# Reshaping a nanobody against ribosomal protein eL30

The target is large ribosomal subunit protein eL30 from a Hadesarchaea archaeon.

Target sequence: MDMEKELARAMQTGKVVLGTDRSLKAVKRGEAKLVILASNCPEDVADDFKHYSKISELKVIHLDKNSRELGIICGVPFTVNVLAVIDPGDSAILSAVGSG

Starting nanobody, numbered sequentially along the chain: QVQLQESGGGLVQAGGSLRLSCAASGSVSSISIMGWYRQAPGKLRELVAAINSDGGTYYADSVKGRFTISRDNAKNTVYLQMNSLKAEDTAVYYCNAYIIPRDGYEAYWGQGTQVTVSS

Predicted structure:
């Protein structure tokens, strides 16, 4: 299962929010099912999301891709430090990251 | 709100050239980035090229050296010059614009224009 291809599919067929503030709002509202962090995501930002994964069912994945690479994977021409998947759509993104 | 109108698509033989245009209207002063995506049948839409308001550009590896994006800020129009066209460039090309407000972004899309490259 190719996580990057499934993320691109989720972007097009589901609901994915990009950006630290929008992702955190989705997590606080209980809407987020998965959070993906870029490799160069600031540690204090990453720690906030990891806290929510400890107290909820939220999965948080820290990629080995930097924010520019993550933007490319998402198919956008801007950098992405954090994203949250709210609705996987037609993708298997939640399965691709869930059980390893 | 932003409206985008593409033009310039069509049928061209391999090795040929086309120039796509995309005119933006509405809240155009807020646009941070304009660009082009393409989608072939059975494939996901892919980012082809983009240009920000400062003139910085992005190109997909598959089009580098063949495609050039440019922007006429007075006309709020972006152009995609496509040279040395190949069959794999056949797709519907969509103009897109991003407005990046303080806590997110908004994306706007044109209707699409067909580019068909024949051998």
């Amino acid at each position: 299962m190719d996580m990057e291809k499934e993320l691109a599919r989720a972007m097009q067929t589901g609901k994915v929010v990009l950006g630290t503030d929008r992702s955190l709002k989705a997590v606080k509202r209980g809407e987020a099912k998965l959070v993906i962090l870029a490799s160069n995501c600031p540690e204090d930002v990453a720690d906030d999301f990891k806290h929510y994964s400890k107290i909820s069912e939220l999965k948080v994945i820290h990629l080995d891709k930097n924010s520019r690479e993550l933007g490319i994977i998402c198919g956008v021409p801007f950098t992405v430090n954090v994203l949250a998947v709210i609705d996987p759509g037609d993708s298997a993104i939640l399965s691709a990251v869930g059980s390893g | 709100q932003v409206q985008l109108q593409e033009s310039g698509g069509g049928l061209v033989q391999a090795g040929g050239s086309l120039r796509l245009s995309c005119a933006a209207s509405g809240s155009v002063s807020s646009i941070s980035i304009m660009g082009w995506y393409r989608q072939a049948p059975g494939k996901l839409r892919e980012l082809v090229a983009a240009i920000n308001s400062d003139g910085g550009t992005y190109y997909a590896d598959s089009v580098k050296g063949r495609f050039t994006i440019s922007r006429d800020n007075a006309k709020n129009t972006v152009y995609l010059q496509m040279n040395s066209l190949k069959a794999e460039d056949t797709a519907v090309y969509y103009c897109n614009a991003y407005i990046i407000p303080r806590d997110g972004y908004e994306a706007y899309w044109g209707q699409g224009t067909q580019v068909t490259v024949s051998s």

All structures and binding effects described here are computed, not measured.

## Design 1: Tyr98Trp + Glu106Asp

In the binder's CDR3, Tyr98 rests on target Pro77 and Phe78, while Glu106 has no steady contact. The Tyr98Trp + Glu106Asp change is predicted to help, and becomes the running best.

The larger Trp98 also covers target Val76, and binder Asp106 and Asp103 both gain salt bridges to target Arg22. Broader nonpolar contact and better charge pairing may both contribute.

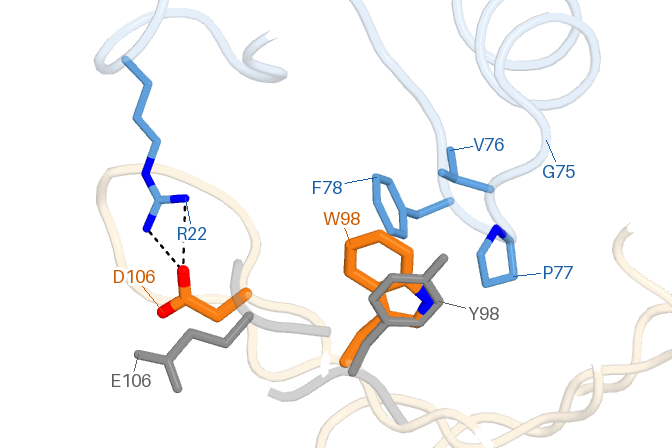
Tyr98Trp + Glu106Asp beside target Arg22 and Gly75 to Phe78, with old side chains gray, new ones orange and target residues blue. Dashes in these pictures mark polar contacts in a single prediction; the description keeps to bonds found in a majority of the models.

## Design 2: Tyr105Phe + Asp106Glu

Binder Tyr105 lies against target Leu18 and Phe78 and hydrogen-bonds to Arg22 and the Thr79 backbone; binder Asp106 pairs with Arg22. Tyr105Phe + Asp106Glu weakens predicted binding and is dropped.

Phe105 keeps the packing but neither hydrogen bond, and both binder 103 and 106 lose their salt bridges to Arg22. The shorter aspartate may place its charge better, though neither swap is tested alone.

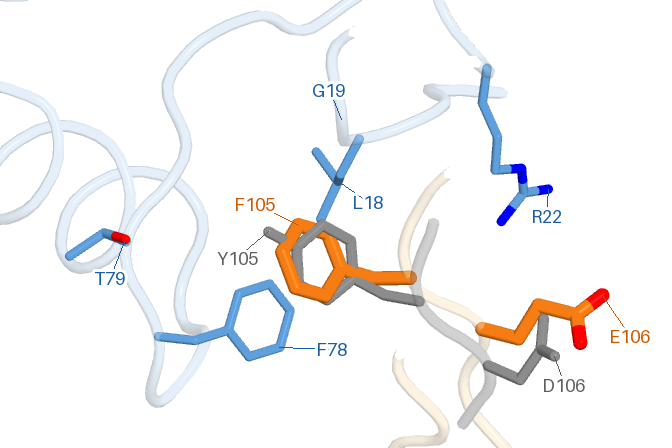
Tyr105Phe + Asp106Glu near target Leu18, Arg22, Phe78 and Thr79.

## Design 3: Tyr105Pro

This swap replaces the same binder tyrosine, which spans target Leu18, Arg22, Phe78 and Thr79. Predicted binding goes up, and Pro105 joins the running best.

Proline gives up the Thr79 bond but keeps the other contacts. Binder Ile100 now reaches target Phe78, and Gly104 takes over from Asp103 in making a backbone hydrogen bond to target Arg22. Proline's ring may hold the loop in a favorable shape, outweighing the loss of Asp103's salt bridge to target Lys25.

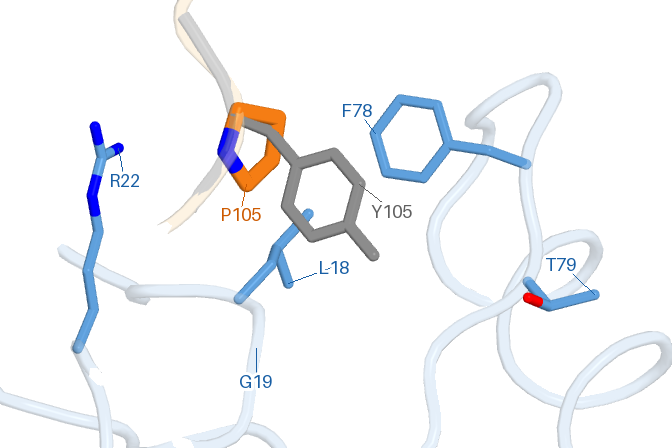
Tyr105Pro near target Leu18, Arg22, Phe78 and Thr79.

## Design 4: Ala50Phe + Gly104Tyr

Binder Ala50, in CDR2, sits against target Pro77, and Gly104 bonds to target Arg22 through its backbone. Together, the swaps make the modelled nanobody bind far worse and are rejected.

Both new rings touch the same partners, but binder Leu47 leaves target Val76 and Pro77. Binder Asp103 loses Arg22 and approaches the like-charged target Asp21. The added bulk probably displaces useful neighbors.

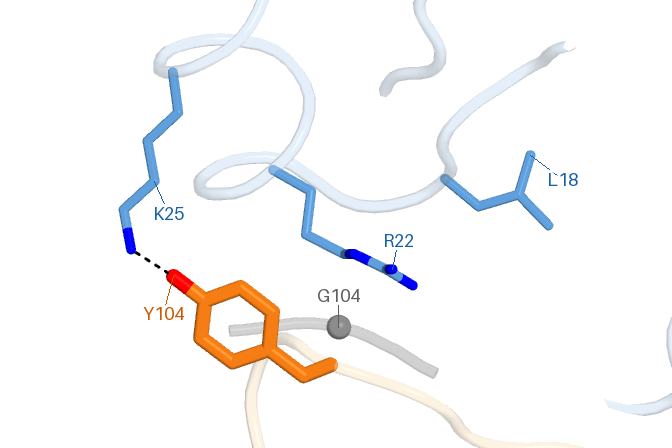
Gly104Tyr near target Leu18, Arg22 and Lys25.

## Design 5: Ala50Leu + Gly104Tyr

Leucine now replaces the binder alanine on target Pro77, and tyrosine again replaces the glycine bonded to target Arg22. The variant's predicted grip loosens sharply, so the running best stands.

No reliable binding arrangement emerges, leaving no contacts to interpret. The shared Tyr104 is a suspect, but both designs also enlarge position 50.

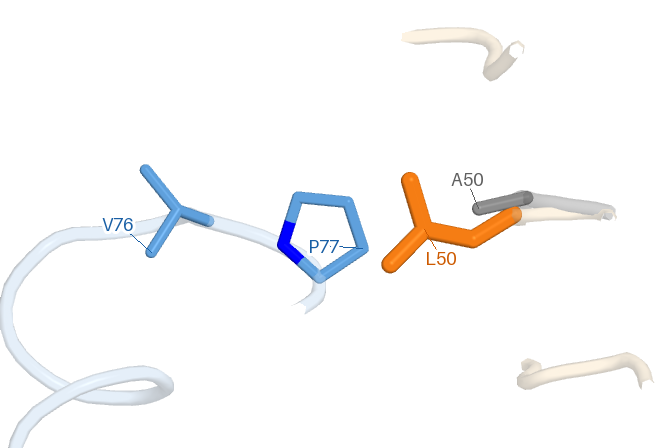
Ala50Leu, with the variant laid onto the earlier design's pose, near target Val76 and Pro77.

## Design 6: Trp98Phe + Pro105Phe

Binder Trp98 covers target Val76, Pro77 and Phe78, while Pro105 contacts target Leu18, Arg22 and Phe78. The change seems to hurt predicted binding badly and is discarded.

Phe98 falls short of Val76. Phe105 keeps proline's contacts, but binder Asp103 and Gly104 lose their bonds to Arg22, with Asp103 drifting toward target Asp21. A smaller ring at 98 and a shifted loop could each be costly.

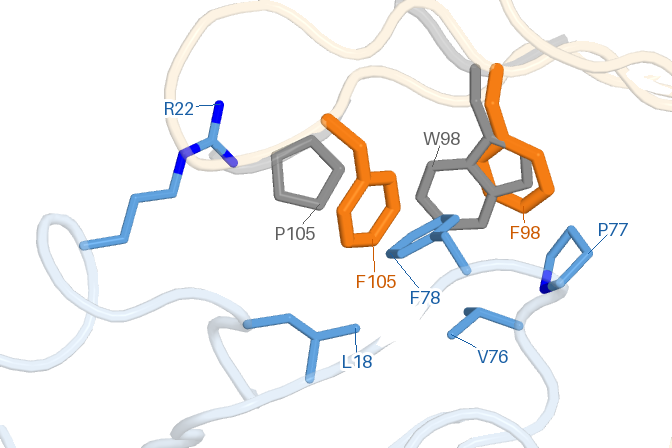
Trp98Phe + Pro105Phe near target Leu18, Arg22 and Val76 to Phe78.

## Design 7: Pro105Lys

Binder Pro105, which touches target Leu18, Arg22 and Phe78, is the only residue changed. Pro105Lys greatly weakens computed binding, and proline stays.

Lys105 retains only Phe78. Binder Ile100 loses Phe78, and Gly104 loses Arg22. A flexible, positive side chain probably suits neither the nonpolar surface nor the nearby arginine.

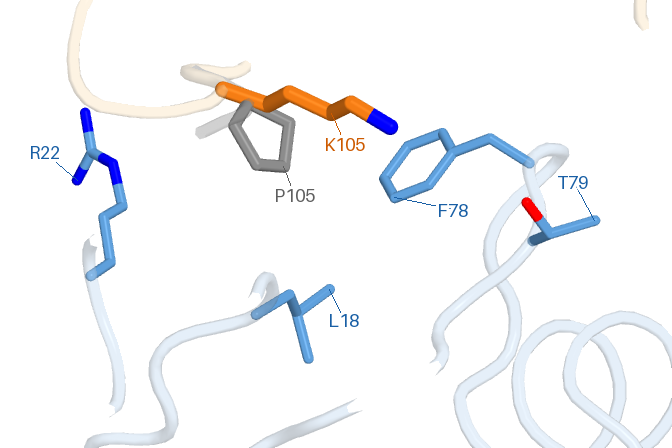
Pro105Lys near target Leu18, Arg22, Phe78 and Thr79.

## Design 8: Tyr58Thr + Ile100Phe

Binder Tyr58, in CDR2, has no lasting target contact, while Ile100 in CDR3 leans on target Phe78. With these swaps, expected binding rises, and both enter the running best.

Phe100 meets Phe78, and Thr58 stays uninvolved. Binder Asp103 adds packing on target Arg22, while Leu47 loses target Val76. Contact between aromatic rings is a plausible benefit, although Thr58 could contribute indirectly.

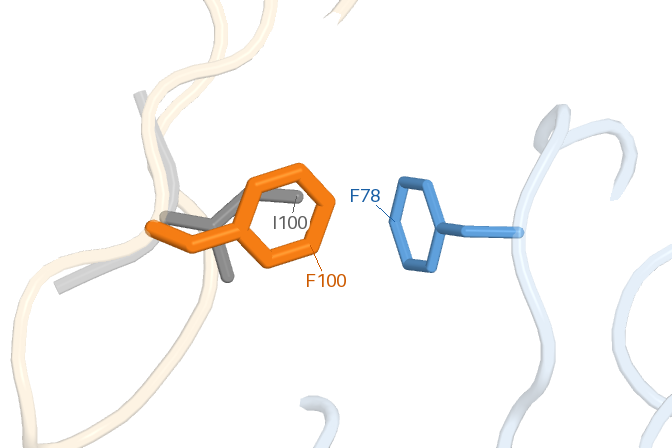
Ile100Phe beside target Phe78.

## Design 9: Ile33Ala + Asp106Phe

Binder Ile33, in CDR1, packs against target Pro77 and Phe78, and Asp106 forms a salt bridge with target Arg22. This pair is predicted to make the nanobody bind much worse and is not kept.

The complex has no dependable modelled arrangement. Alanine offers less nonpolar surface and phenylalanine cannot form a salt bridge, so either swap could be responsible.

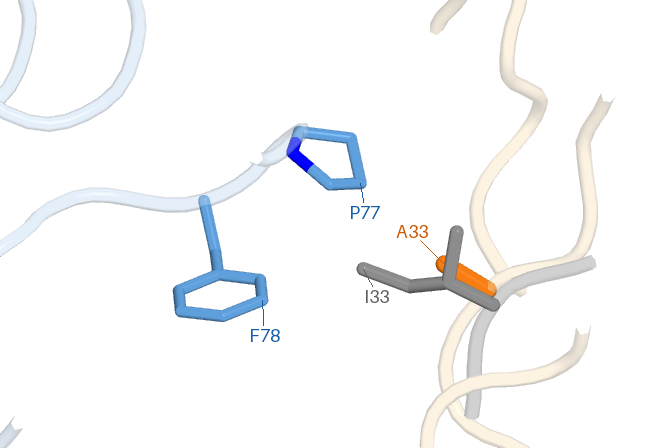
Ile33Ala beside target Pro77 and Phe78.

## Design 10: Gly104Asn + Pro105Trp

Binder Gly104 and Pro105 both bond to target Arg22 through their backbones, and Pro105 also touches target Leu18 and Phe78. The computed grip slackens greatly, leaving the running best unchanged.

Asn104 gains hydrogen bonds to the backbone of target Asp21 and Arg22. However, Trp105 misses Leu18, binder Phe100 leaves Phe78, and framework Leu44 leaves target Ala8 and Arg9. The new bonds apparently cannot repay the lost packing.

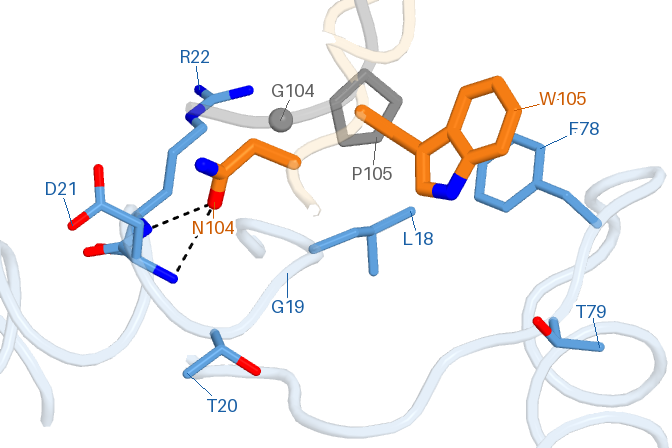
Gly104Asn + Pro105Trp near target Leu18 to Arg22, Phe78 and Thr79.

## Design 11: Ile33Tyr + Gly104Pro

Binder Ile33 rests on target Pro77 and Phe78, and Gly104 supplies a backbone bond to target Arg22. The change appears very harmful to predicted binding and is set aside.

No trustworthy pose is available to explain why. Tyrosine may crowd its site, or proline may forbid a backbone shape that glycine allows.

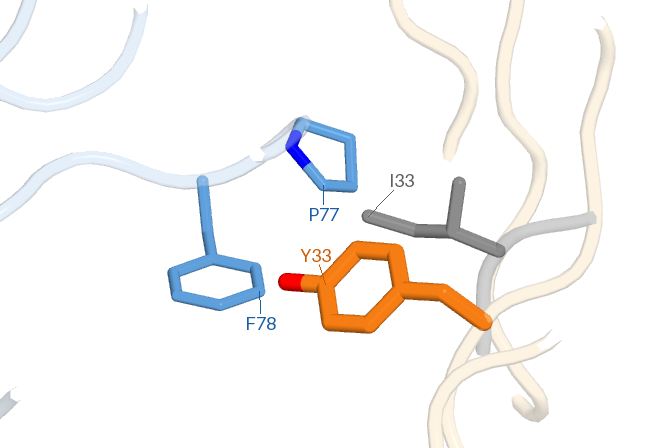
Ile33Tyr beside target Pro77 and Phe78.

## Design 12: Arg102Lys + Pro105Asn

Binder Arg102 only grazes target Asp21, while Pro105 contacts target Leu18, Arg22 and Phe78. Arg102Lys + Pro105Asn leaves predicted binding about the same, and the running best is retained.

Lys102 remains marginal. Asn105 keeps Arg22 and Phe78 and replaces packing on Leu18 with a hydrogen bond to its backbone. That may compensate for binder Gly104 losing its bond to Arg22.

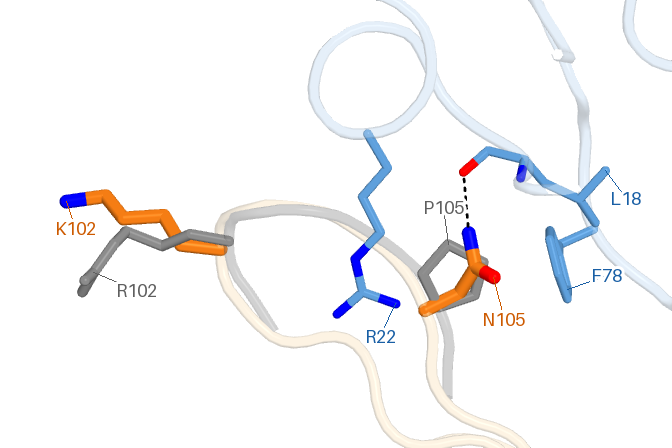
Arg102Lys + Pro105Asn near target Leu18, Arg22 and Phe78.

## Design 13: Ala50Gly + Pro105Leu

Binder Ala50 touches target Pro77, and Pro105 sits among target Leu18, Arg22 and Phe78. Modelled binding falls steeply, and neither swap is carried forward.

Gly50 hardly reaches Pro77, and Leu105 holds only Phe78. The binder's framework Leu44 and Arg45 also lose contacts along the target helix bearing Ala8, Arg9 and Gln12, suggesting that the whole nanobody sits less snugly.

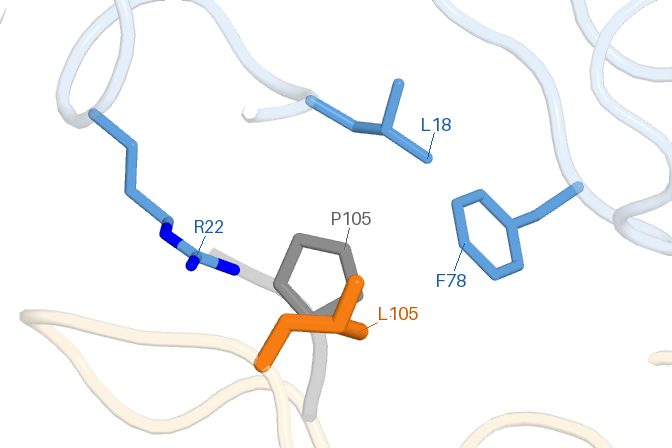
Pro105Leu near target Leu18, Arg22 and Phe78.

## Design 14: Asp103Tyr + Gly104Trp

Binder Asp103 packs and pairs its charge with target Arg22, which Gly104 also hydrogen-bonds. These swaps make the computed binding far poorer and are dropped.

Both aromatic residues merely brush Arg22. Binder Pro105 and Asp106 lose their bonds to it too, and Pro105 leaves target Leu18. Removing a charge while adding bulk probably unravels the network around the arginine.

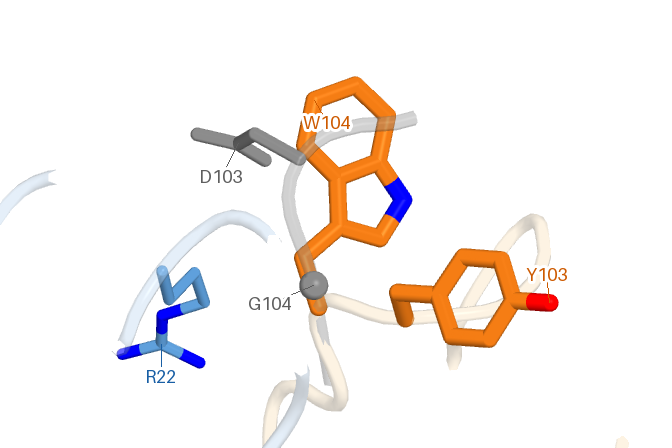
Asp103Tyr + Gly104Trp near target Arg22, with the old binder laid onto the new pose.

## Design 15: Val28Thr

Binder Val28, in CDR1, makes no regular contact with the target. The variant's predicted grip neither tightens nor loosens appreciably, so valine remains.

Thr28 is equally uninvolved, as might be expected of a similarly sized residue away from the interface.

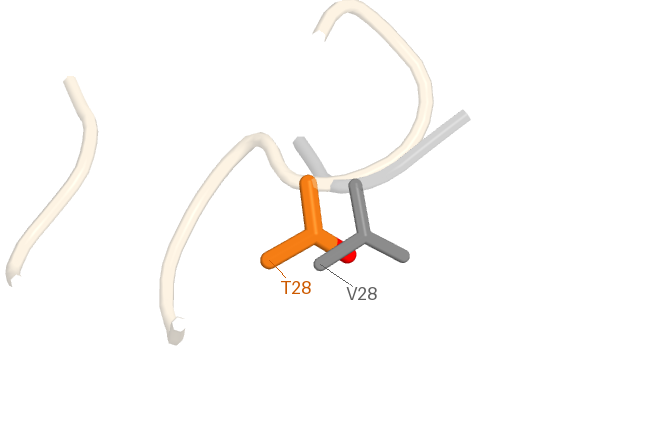
Val28Thr, with no target residue close enough to be drawn.

## Design 16: Asp54Gly + Pro101Gln

Binder Asp54, in CDR2, has no steady partner on the target, and Pro101 in CDR3 only skims target Arg22. The change seems to help predicted binding, and this design becomes the running best.

Gly54 still makes no steady contact, and Gln101 is as peripheral as the proline was. The contacts do not explain the gain.

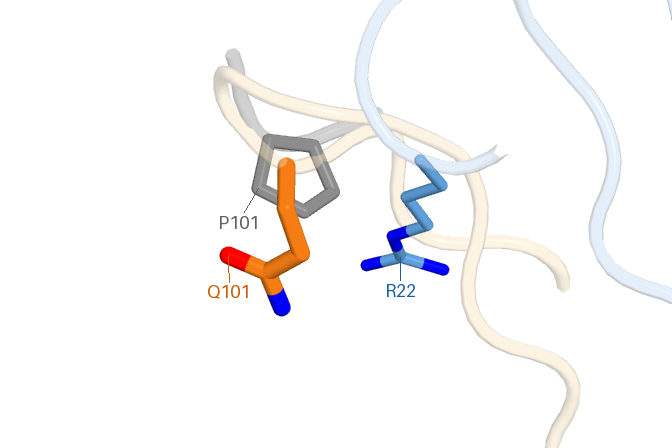
Pro101Gln near target Arg22.

## Design 17: Arg102Tyr + Gly104Tyr

Binder Arg102 lightly touches target Asp21, and Gly104 bonds to target Arg22. Arg102Tyr + Gly104Tyr severely weakens expected binding and is rejected.

Tyr102 finds no steady partner. Tyr104 lies against Asp21 and Arg22, but binder Asp103 loses its salt bridges to target Arg22 and Lys25. As in design 4, a ring at 104 may push the neighboring acid out of place.

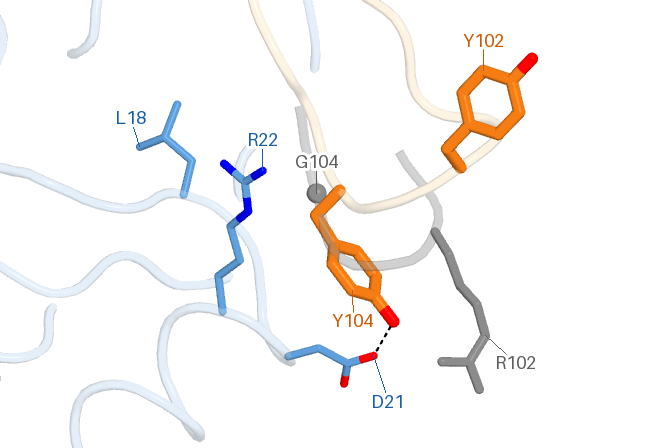
Arg102Tyr + Gly104Tyr near target Leu18, Asp21 and Arg22.

## Design 18: Pro105Met

Methionine replaces the binder proline that contacts target Leu18, Arg22 and Phe78. Predicted binding goes down, and Pro105 is kept.

Met105 holds Arg22 and Phe78 but misses Leu18, while binder Phe100 loses Phe78 and Gly104 loses Arg22. A nonpolar side chain alone seems insufficient here; proline's compact shape probably matters.

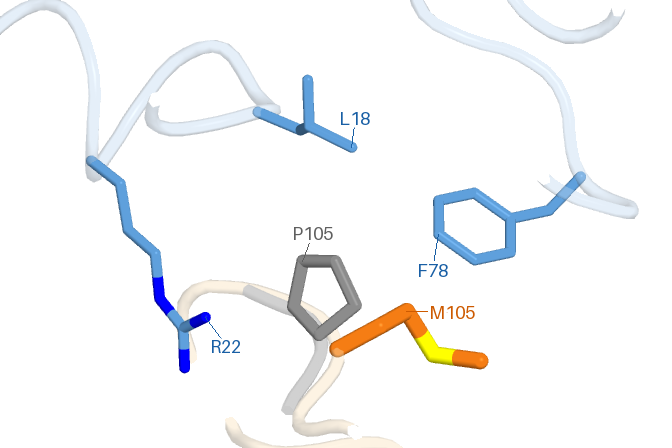
Pro105Met near target Leu18, Arg22 and Phe78.

## What this target wants from a binder

The best overall is design 16, predicted to bind far better than the start, with a confidently modelled interface. It carries Asp54Gly + Tyr58Thr + Tyr98Trp + Ile100Phe + Pro101Gln + Tyr105Pro + Glu106Asp.

Final sequence: QVQLQESGGGLVQAGGSLRLSCAASGSVSSISIMGWYRQAPGKLRELVAAINSGGGTTYADSVKGRFTISRDNAKNTVYLQMNSLKAEDTAVYYCNAWIFQRDGPDAYWGQGTQVTVSS

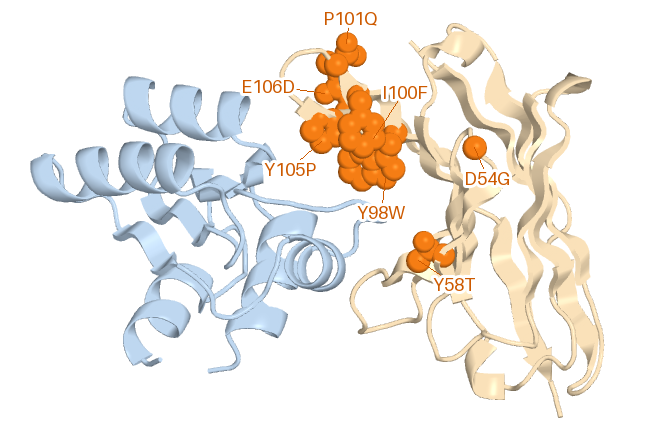
The final complex, with the target pale blue, the binder pale orange and side chains that differ from the start shown as orange spheres.

The predictions favor nonpolar cover for the target's Val76, Pro77 and Phe78 loop: large aromatics at binder 98 and 100, supported by Ile33, Leu47 and a small Ala50. The binder's framework contributes too, with Tyr37 bonding to the target Gly75 backbone, and Leu44 and Arg45 meeting the helix around target Gln12.

Around target Arg22, they favor aspartates at binder 103 and 106, with Asp103 also reaching target Lys25. Between them, Gly104 and Pro105 offer backbone hydrogen bonds to the arginine, and the proline packs on target Leu18 and Phe78. An asparagine design holds level at 105, but the long side chains of lysine and methionine are best avoided.

The predictions also discourage replacing binder Gly104, resizing Ile33 or Ala50, and removing either aspartate, although those swaps were only tried in pairs. Above all, they disfavor added bulk that gains a local contact while breaking the salt bridges and packing around it.